User: The target is a DUF2947 domain-containing protein from Oleispira, and the chain shown may be only one domain of it.
Target sequence: MKYLKLEDFDRAWIFRHKDLPLTDELKAAIKPYSEAVSNQLWSQYISQQAGHPSQFGTGDWPARNSAWQEKASWQDAWDSESNAMPELILEHLDWDDNTNVLFFYDSDRVVETSWKVFKQSWKNFLFFDDGPILLGKKRKQAVQFLQSGDFAIGQLPNK
The starting binder is a minibinder of 79 residues.
Starting design: MTPEEIQEAVERLSREQRIELFEILRHFAARGSDAGRRFLEIVPDAINDSPGPITDEEFDAVVSDIFTVEEFRAVRRAR

Computed backbone of the complex, before any changes:
Amino acid sequence: MKYLKLEDFDRAWIFRHKDLPLTDELKAAIKPYSEAVSNQLWSQYISQQAGHPSQFGTGDWPARNSAWQEKASWQDAWDSESNAMPELILEHLDWDDNTNVLFFYDSDRVVETSWKVFKQSWKNFLFFDDGPILLGKKRKQAVQFLQSGDFAIGQLPNK
Amino acid sequence: MTPEEIQEAVERLSREQRIELFEILRHFAARGSDAGRRFLEIVPDAINDSPGPITDEEFDAVVSDIFTVEEFRAVRRAR
Repeated sequence: MKYLKLEDFDRAWIFRHKDLPLTDELKAAIKPYSEAVSNQLWSQYISQQAGHPSQFGTGDWPARNSAWQEKASWQDAWDSESNAMPELILEHLDWDDNTNVLFFYDSDRVVETSWKVFKQSWKNFLFFDDGPILLGKKRKQAVQFLQSGDFAIGQLPNK
Repeated sequence: MTPEEIQEAVERLSREQRIELFEILRHFAARGSDAGRRFLEIVPDAINDSPGPITDEEFDAVVSDIFTVEEFRAVRRAR
């Protein structure tokens, strides 16, 4: 199967967290990939060598300084009462709401949703904050959320 | 849930639920979570296959009560 049911994703509890409730309609739009498909997407878009962001080496594009343009705090926005994502991210990811997005936790865990749904659920996604990367399907922009509490905006190599 | 209710729910976990909870606890304990370390120490050593009434939704509620938004704010501010 290409997708897991959300209930079968081993991190699904983040989308049912009582402090950050999501509607059934939002949860229905959050589609974790199977482990096999996650491995394929990770190898295709992120790294053929590392299985987790903490393992990126010099041959991996996310480890290259040239991939990243600017950093700012995601943690301040996450800690605030507002659900708004940092403005720098919203300016960088100037995507239509219906743009399909991929959230890469590690080689085994890739989640698909829409940009509209991600903007409404980004705090849930970031309960796990150890380097996940956000990409849009057929888009060049990238965002990495670092465990330091900063994000980096940048682009996939070789547009 | 109260701490006592959390303890009781943990004791009723199925083998699969205990494995899942253990991995969540271990992940966050390695990243400085005080809740992760505390609950990892008191999770029973023996894996029980209990058919008890704990549903997947009740399991997720237990996780939410261990790893609150306030817990995440505290852990992250300590870095």
What does the site look like, and how does this binder sit on it?

Reply: The site mixes aromatic surface with charge. Target helices supply W13, R16, W74, Q75, W78, D79, L126 and F127; target loops supply D10, H17, K18, D19, L20, F128, D129, D130, Q147 and S148. On the binder, helix 2 places I24, H27 and F28 against W13, F127 and F128, while R31 pairs with D130. Helix 4 brings D60 to R16, V63 to W13, and S64 and D65 to H17 and K18. Helix 5 sets V69 and F72 near W78, with R73 at D79 and R76 at D129. Everything here, structures and binding effects alike, is computed; nothing has been measured.

User: Trial 1 is S64D/R73K, one change in helix 4 and one in helix 5. How does it compare with the parent?

Reply: S64D/R73K is predicted to be damaging, so the starting design remains the parent. In it, S64 touches the target's H17 and K18, and R73 lies against D79 and hydrogen-bonds to its backbone. The model gives no reliable placement for the new D64 or K73. Charge alone doesn't explain the result, since an acid near K18 and a lysine near D79 both look reasonable.

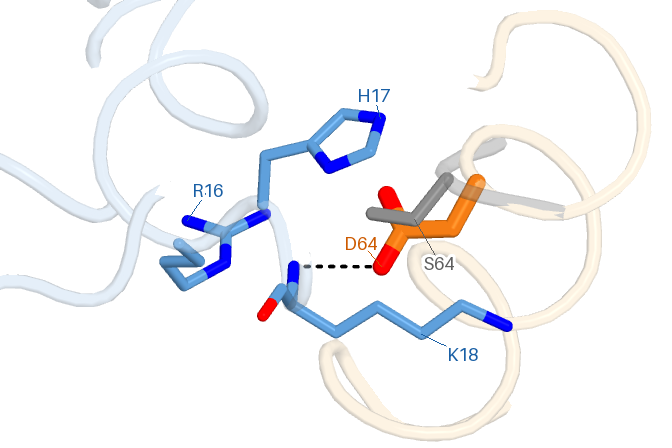
S64D beside the target's R16, H17 and K18, with the old side chain gray, the new one orange and the target's residues blue. These views use one predicted model apiece and draw its polar contacts as dashes; the text counts only contacts that most of the models share.

User: Trial 2 is F67Y/R73Q. F67 is in the loop before helix 5. What happens?

Reply: F67Y/R73Q is a poorer predicted binder, and the parent stays. F67's hydrogen bond to H17 comes from its backbone, so the new side chain need not remove it. R73 is the positive residue beside the target's D79, and glutamine carries no charge. That loss is a likely cost, but the modelled pose is too uncertain to confirm it, and F67Y may contribute.

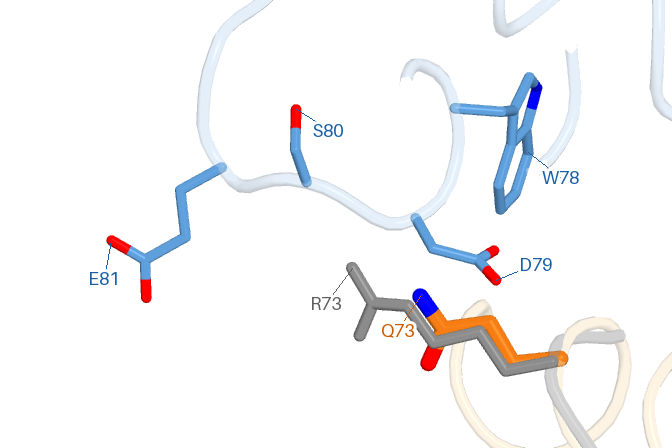
R73Q near the target's W78, D79, S80 and E81.

User: Trial 3 is T68V/R76F, in the loop and in helix 5. Better or worse?

Reply: Predicted affinity is much lower for T68V/R76F, and the parent is unchanged. T68 only grazes H17 and D19. R76 does far more: it lies against W74, Q75 and D129, forms a salt bridge with D129, and hydrogen-bonds to the backbone of L126 and F127. Phenylalanine can't replace that charge or those hydrogen bonds, which probably accounts for much of the drop. The new contacts themselves can't be read with confidence.

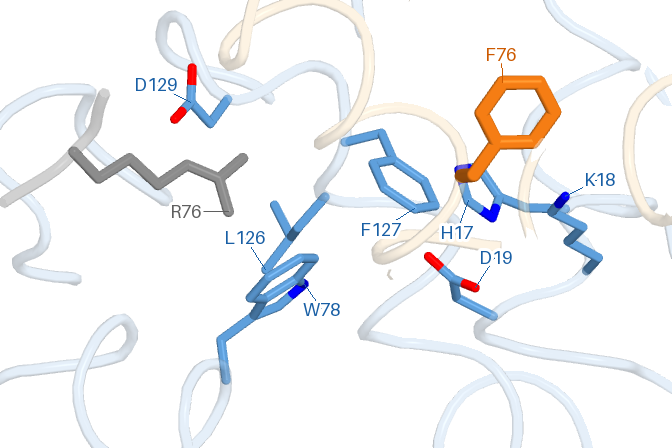
R76F, laid onto the earlier design's pose, near the target's H17, K18, D19, W78, L126, F127 and D129.

User: Trial 4 is F28L/F72Y, which alters an aromatic residue in helix 2 and another in helix 5. How does it fare?

Reply: F28L/F72Y is predicted to be damaging, so neither change is kept. F28 rests on the target's W13, F127 and F128, and F72 on W78 and F127. Leucine stays nonpolar but gives up the aromatic ring, while tyrosine adds a polar group to a greasy contact. Either could hurt, and with no dependable pose for the pair, the trial can't say which does.

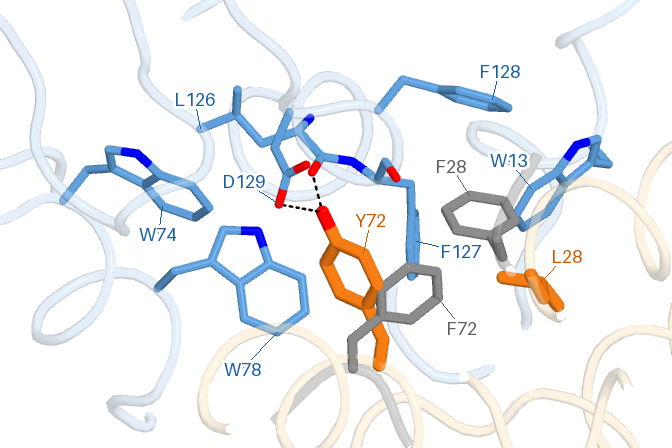
F28L and F72Y among the target's W13, W74, W78, L126, F127, F128 and D129.

User: Trial 5 is F28V/R79K. R79 is at the binder's far end. What is the effect?

Reply: F28V/R79K is a much poorer predicted binder, and the parent holds. Valine is far smaller than phenylalanine, so it probably covers less of W13, F127 and F128. R79 lies against the target's Q147, and lysine keeps its positive charge, which makes F28V the likelier problem. That remains an inference, because the two changes come together and their new contacts aren't resolved.

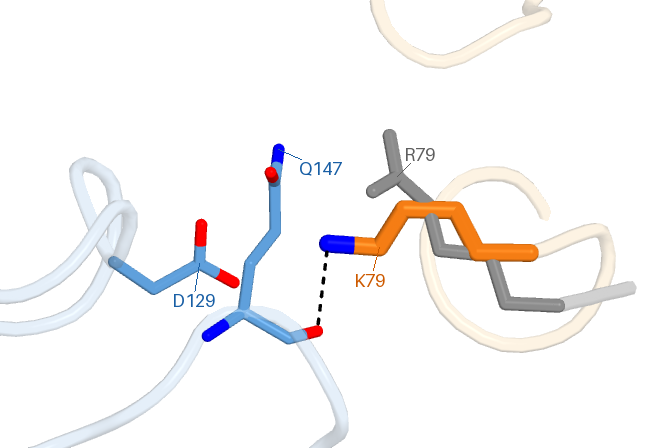
R79K near the target's D129 and Q147.

User: Trial 6 is F67I/T68S, two neighbours in the loop before helix 5. Where does it land?

Reply: F67I/T68S is predicted to be strongly advantageous and becomes the new parent. I67 keeps the backbone hydrogen bond to H17 and now touches W13 and F127, while S68 still only grazes the target. F72 also gains contact with W74 and L126. There are costs: D65 loses its salt bridge with K18, R73 its hydrogen bond to D79's backbone, and R76 its contact with Q75, while E70 comes close to the like-charged D19. The added nonpolar contact probably outweighs them, though the pair can't be split.

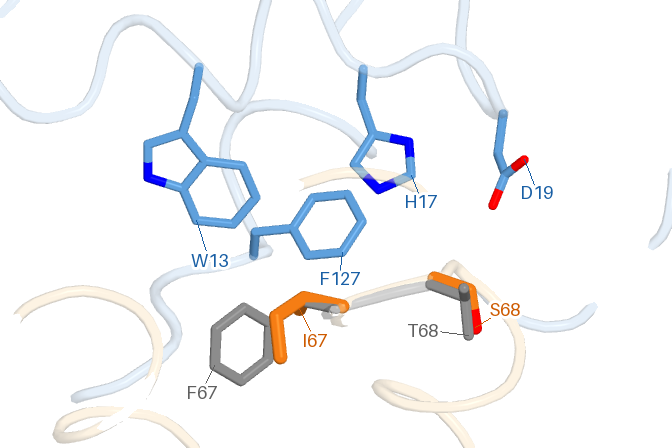
F67I and T68S near the target's W13, H17, D19 and F127.

User: Trial 7 is R26K/F72V, in helices 2 and 5. Does the new parent gain or lose?

Reply: R26K/F72V is a better predicted binder, and both changes carry forward. Position 26 has no steady target contact before or after. F72 touches W74, W78, L126, F127 and D129, whereas V72 keeps only W78 and F127, and I67 lets go of F127. In return, R73 regains its hydrogen bond to D79's backbone, R76 regains Q75 and the backbone of L126, and E70 is no longer close to D19. Those recovered polar contacts may repay the smaller side chain.

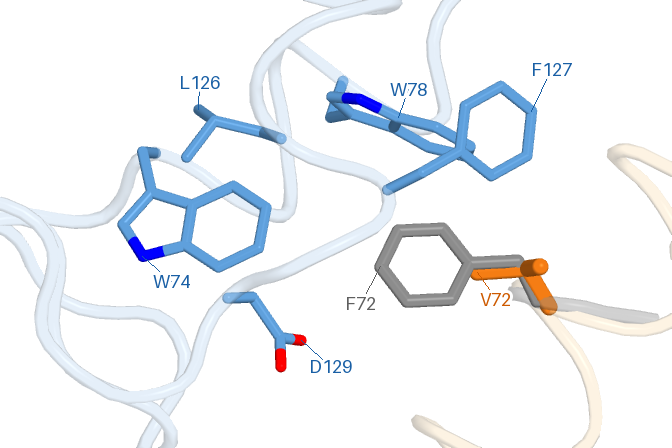
F72V near the target's W74, W78, L126, F127 and D129.

User: Trial 8 is P44G/R73K. P44 is in a loop away from the target. What does the prediction say?

Reply: Predicted affinity is lower with P44G/R73K, so the parent from trial 7 stays. R73 now has a salt bridge with D79 as well as its backbone hydrogen bond. K73 keeps the hydrogen bond and the contact with D79 and adds W78, but the salt bridge is no longer seen. Position 44 touches nothing on the target. Glycine is more flexible than proline, so P44G may loosen the binder itself, though the trial doesn't isolate it.

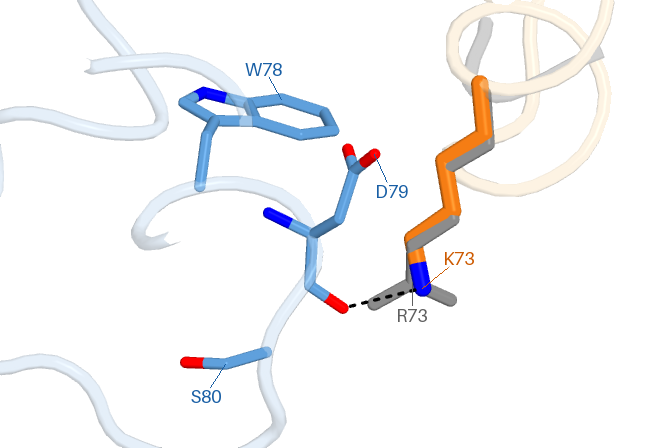
R73K near the target's W78, D79 and S80.

User: Trial 9 puts S64D/R73K, the pair from trial 1, onto the newer parent. Does the background matter?

Reply: S64D/R73K is again predicted to be damaging, this time strongly, and the parent stays. S64 touches H17 and K18 and hydrogen-bonds to K18's backbone. D64 keeps all of that and adds a hydrogen bond to W13. K73 touches W78 and D79 and keeps its backbone hydrogen bond, without the salt bridge, while V69 gains F127. On contacts alone the pair looks sound, so they don't explain the drop.

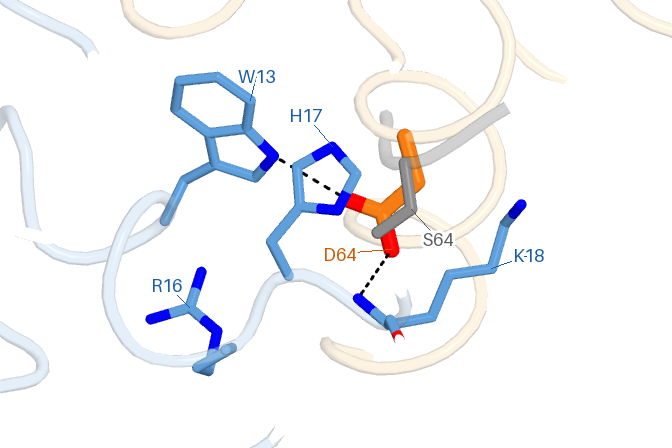
S64D near the target's W13, R16, H17 and K18.

User: Trial 10 is E11A/S64D, with E11 in helix 1. What is the outcome?

Reply: E11A/S64D is a much poorer predicted binder, and the parent is kept. Position 11 has no steady contact with the target as glutamate or as alanine. D64 again holds H17, K18 and K18's backbone and adds the hydrogen bond to W13. Nothing visible at the interface explains the loss, and either change could be behind it.

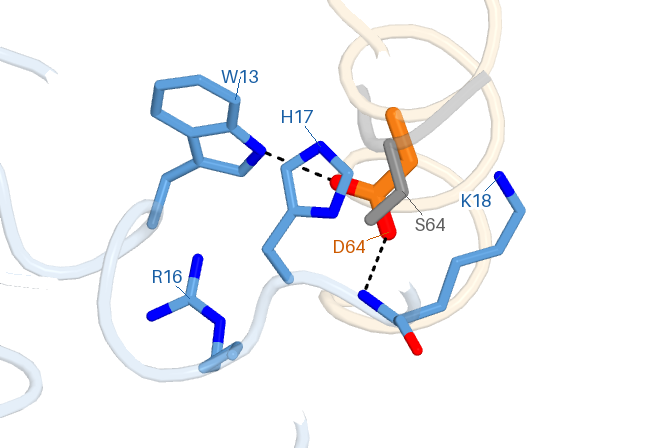
S64D near the target's W13, R16, H17 and K18 in the E11A/S64D design.

User: Trial 11 is E20V/S64D. E20 is in helix 2. How does that pair do?

Reply: Predicted affinity is much lower for E20V/S64D, so the parent stands. E20 forms a salt bridge with the target's R16; V20 only grazes D10. Valine has no charge to offer R16, which is a plausible part of the cost. D64 makes the same contacts as in trial 10, and V69 gains F127, so S64D's share remains unclear.

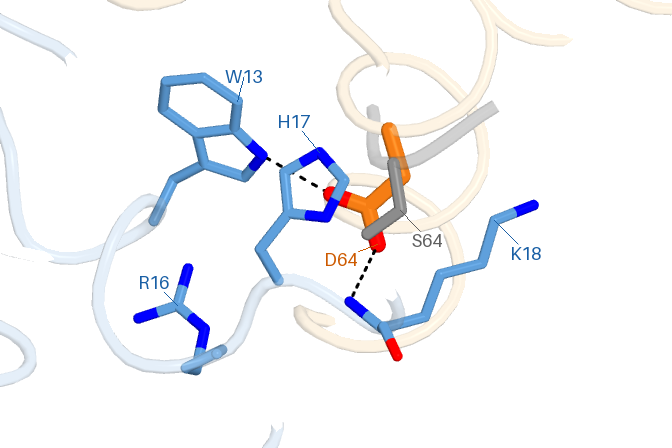
S64D near the target's W13, R16, H17 and K18 in the E20V/S64D design.

User: Trial 12 is A35P/S64D, with A35 in helix 3. What does it do?

Reply: A35P/S64D is predicted to be strongly damaging, and the parent remains. Position 35 doesn't touch the target, but proline often disrupts a helix, so A35P may disturb the binder's shape. D64 keeps H17, K18 and the backbone hydrogen bond. Elsewhere, F28 trades F128 for F127, R31 gains a salt bridge with D129, V69 gains F127, and R73 loses its salt bridge with D79.

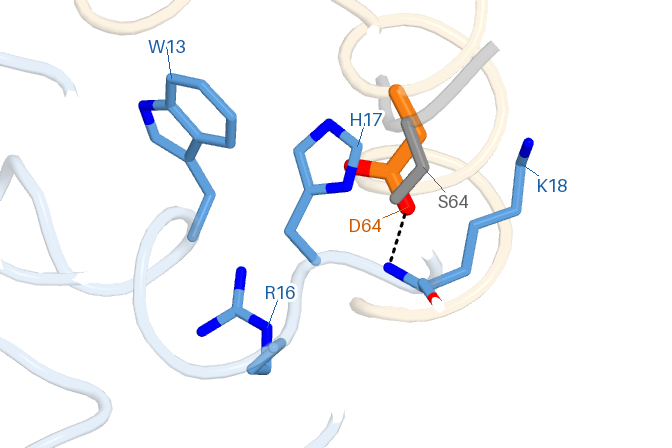
S64D near the target's W13, R16, H17 and K18 in the A35P/S64D design.

User: Trial 13 is I6F/R73K, with I6 in helix 1. Better or worse?

Reply: I6F/R73K is a much poorer predicted binder, and neither change is adopted. Position 6 has no steady target contact with either side chain. K73 keeps D79 and the hydrogen bond to its backbone but loses the salt bridge. The bulkier ring at position 6 may fit poorly within the binder, though the contacts don't show this.

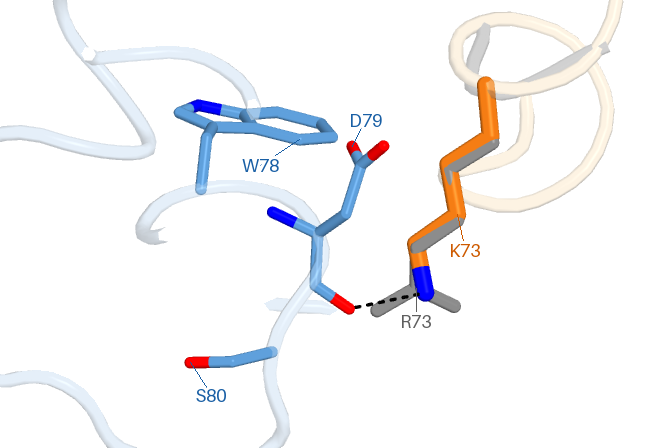
R73K near the target's W78, D79 and S80 in the I6F/R73K design.

User: Trial 14 is P53S/R73K. P53 is in a loop. Where does this one come out?

Reply: P53S/R73K is predicted to be advantageous and becomes the parent. Position 53 makes no steady target contact before or after. K73 behaves as in trial 13: it touches D79 and hydrogen-bonds to its backbone, with no salt bridge seen. Lysine does keep the positive charge beside D79, so it can evidently be accommodated in this pairing. The contacts don't show where the gain comes from.

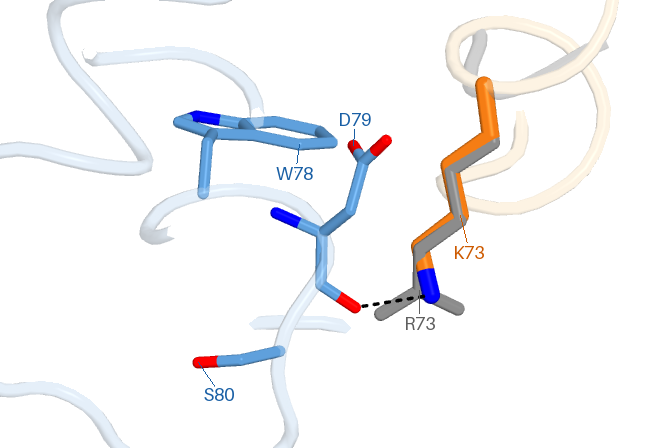
R73K near the target's W78, D79 and S80 in the P53S/R73K design.

User: Trial 15 is E57Q/S68H, in helix 4 and the loop before helix 5. What happens to the new parent?

Reply: Predicted affinity is much lower for E57Q/S68H, and the parent from trial 14 stays. E57 grazes the target's K18, and Q57 has no steady contact. H68 still only grazes H17 and D19, as S68 does. The larger losses are elsewhere: E20's salt bridge with R16 and F28's contact with F128. Losing charge pairing and aromatic contact probably contributes, but neither change can be singled out.

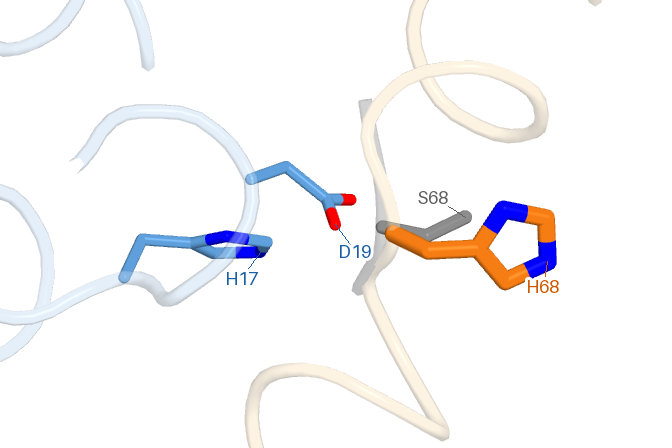
S68H near the target's H17 and D19.

User: Trial 16 is E20V/A35P, two changes seen earlier in separate pairs. How do they do together?

Reply: E20V/A35P is predicted to be damaging, so the parent is unchanged. The salt bridge between E20 and the target's R16 disappears, and V20 only grazes D10. D65 gains a salt bridge with K18, which evidently doesn't make up the difference. Losing the charge opposite R16 is a likely cost, though proline in helix 3 may add to it.

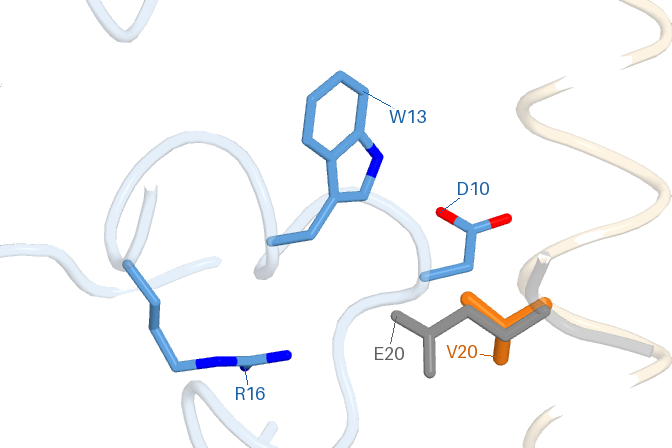
E20V near the target's D10, W13 and R16.

User: Trial 17 is L40V/S64D, with L40 in helix 3. What is the result?

Reply: L40V/S64D is a much poorer predicted binder, and the parent stays. Position 40 has no steady target contact either way, and D64 keeps S64's contacts with H17, K18 and K18's backbone. The interface looks essentially unchanged, so its contacts don't explain the loss.

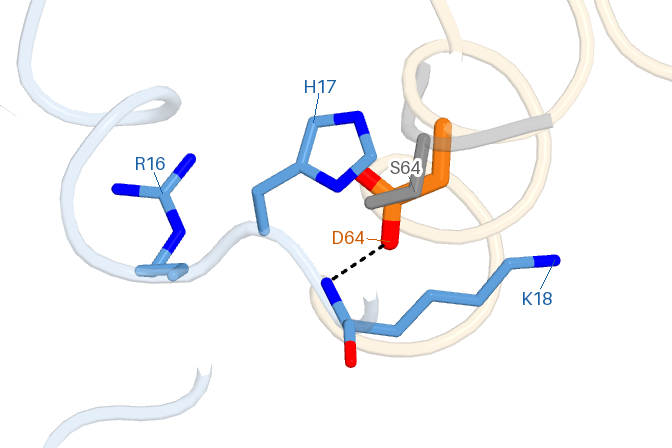
S64D near the target's R16, H17 and K18 in the L40V/S64D design.

User: That completes the trials. Which design is best overall?

Reply: It is the design from trial 14, which carries R26K, P53S, F67I, T68S, F72V and R73K. It is a much better predicted binder than the starting design, with a confidently modelled interface.
Final design: MTPEEIQEAVERLSREQRIELFEILKHFAARGSDAGRRFLEIVPDAINDSPGSITDEEFDAVVSDIISVEEVKAVRRAR

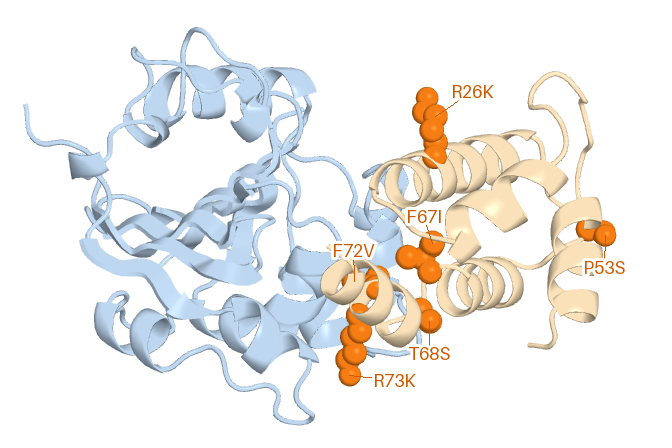
The whole final complex, with the target pale blue, the binder pale orange and the side chains that differ from the start as orange spheres.

User: What does this target want from a binder?

Reply: The predictions favor nonpolar side chains over the target's aromatic surface, framed by matched charges. I24, V63 and I67 cover W13, F28 spans W13 and F128, and V69 and V72 meet W78 and F127. Keep the full aromatic ring at 28: leucine and valine there both came in losing pairs. At 67, isoleucine came in a winning pair and tyrosine in a losing one; at 72, the same holds for valine and tyrosine.

For charge, the target's R16 wants acids, supplied by E20 and D60. D129 and D130 want bases, supplied by R76, R79 and R31. Position 73 should stay positive beside D79. Lysine is in the best design, yet it also appeared in four losing pairs, so its own effect is unsettled.

Avoid S64D: all six pairs containing it are predicted to be worse, despite reasonable contacts, though it was never tried alone. Serine already serves H17 and K18. E20V and A35P each lost in both of their pairs, one of which they shared. R76F, which gives up the charge facing D129, came in a heavily losing pair. Finally, look beyond the interface: several losing pairs included a change at a position that never touches the target, so the binder's own fold may matter too.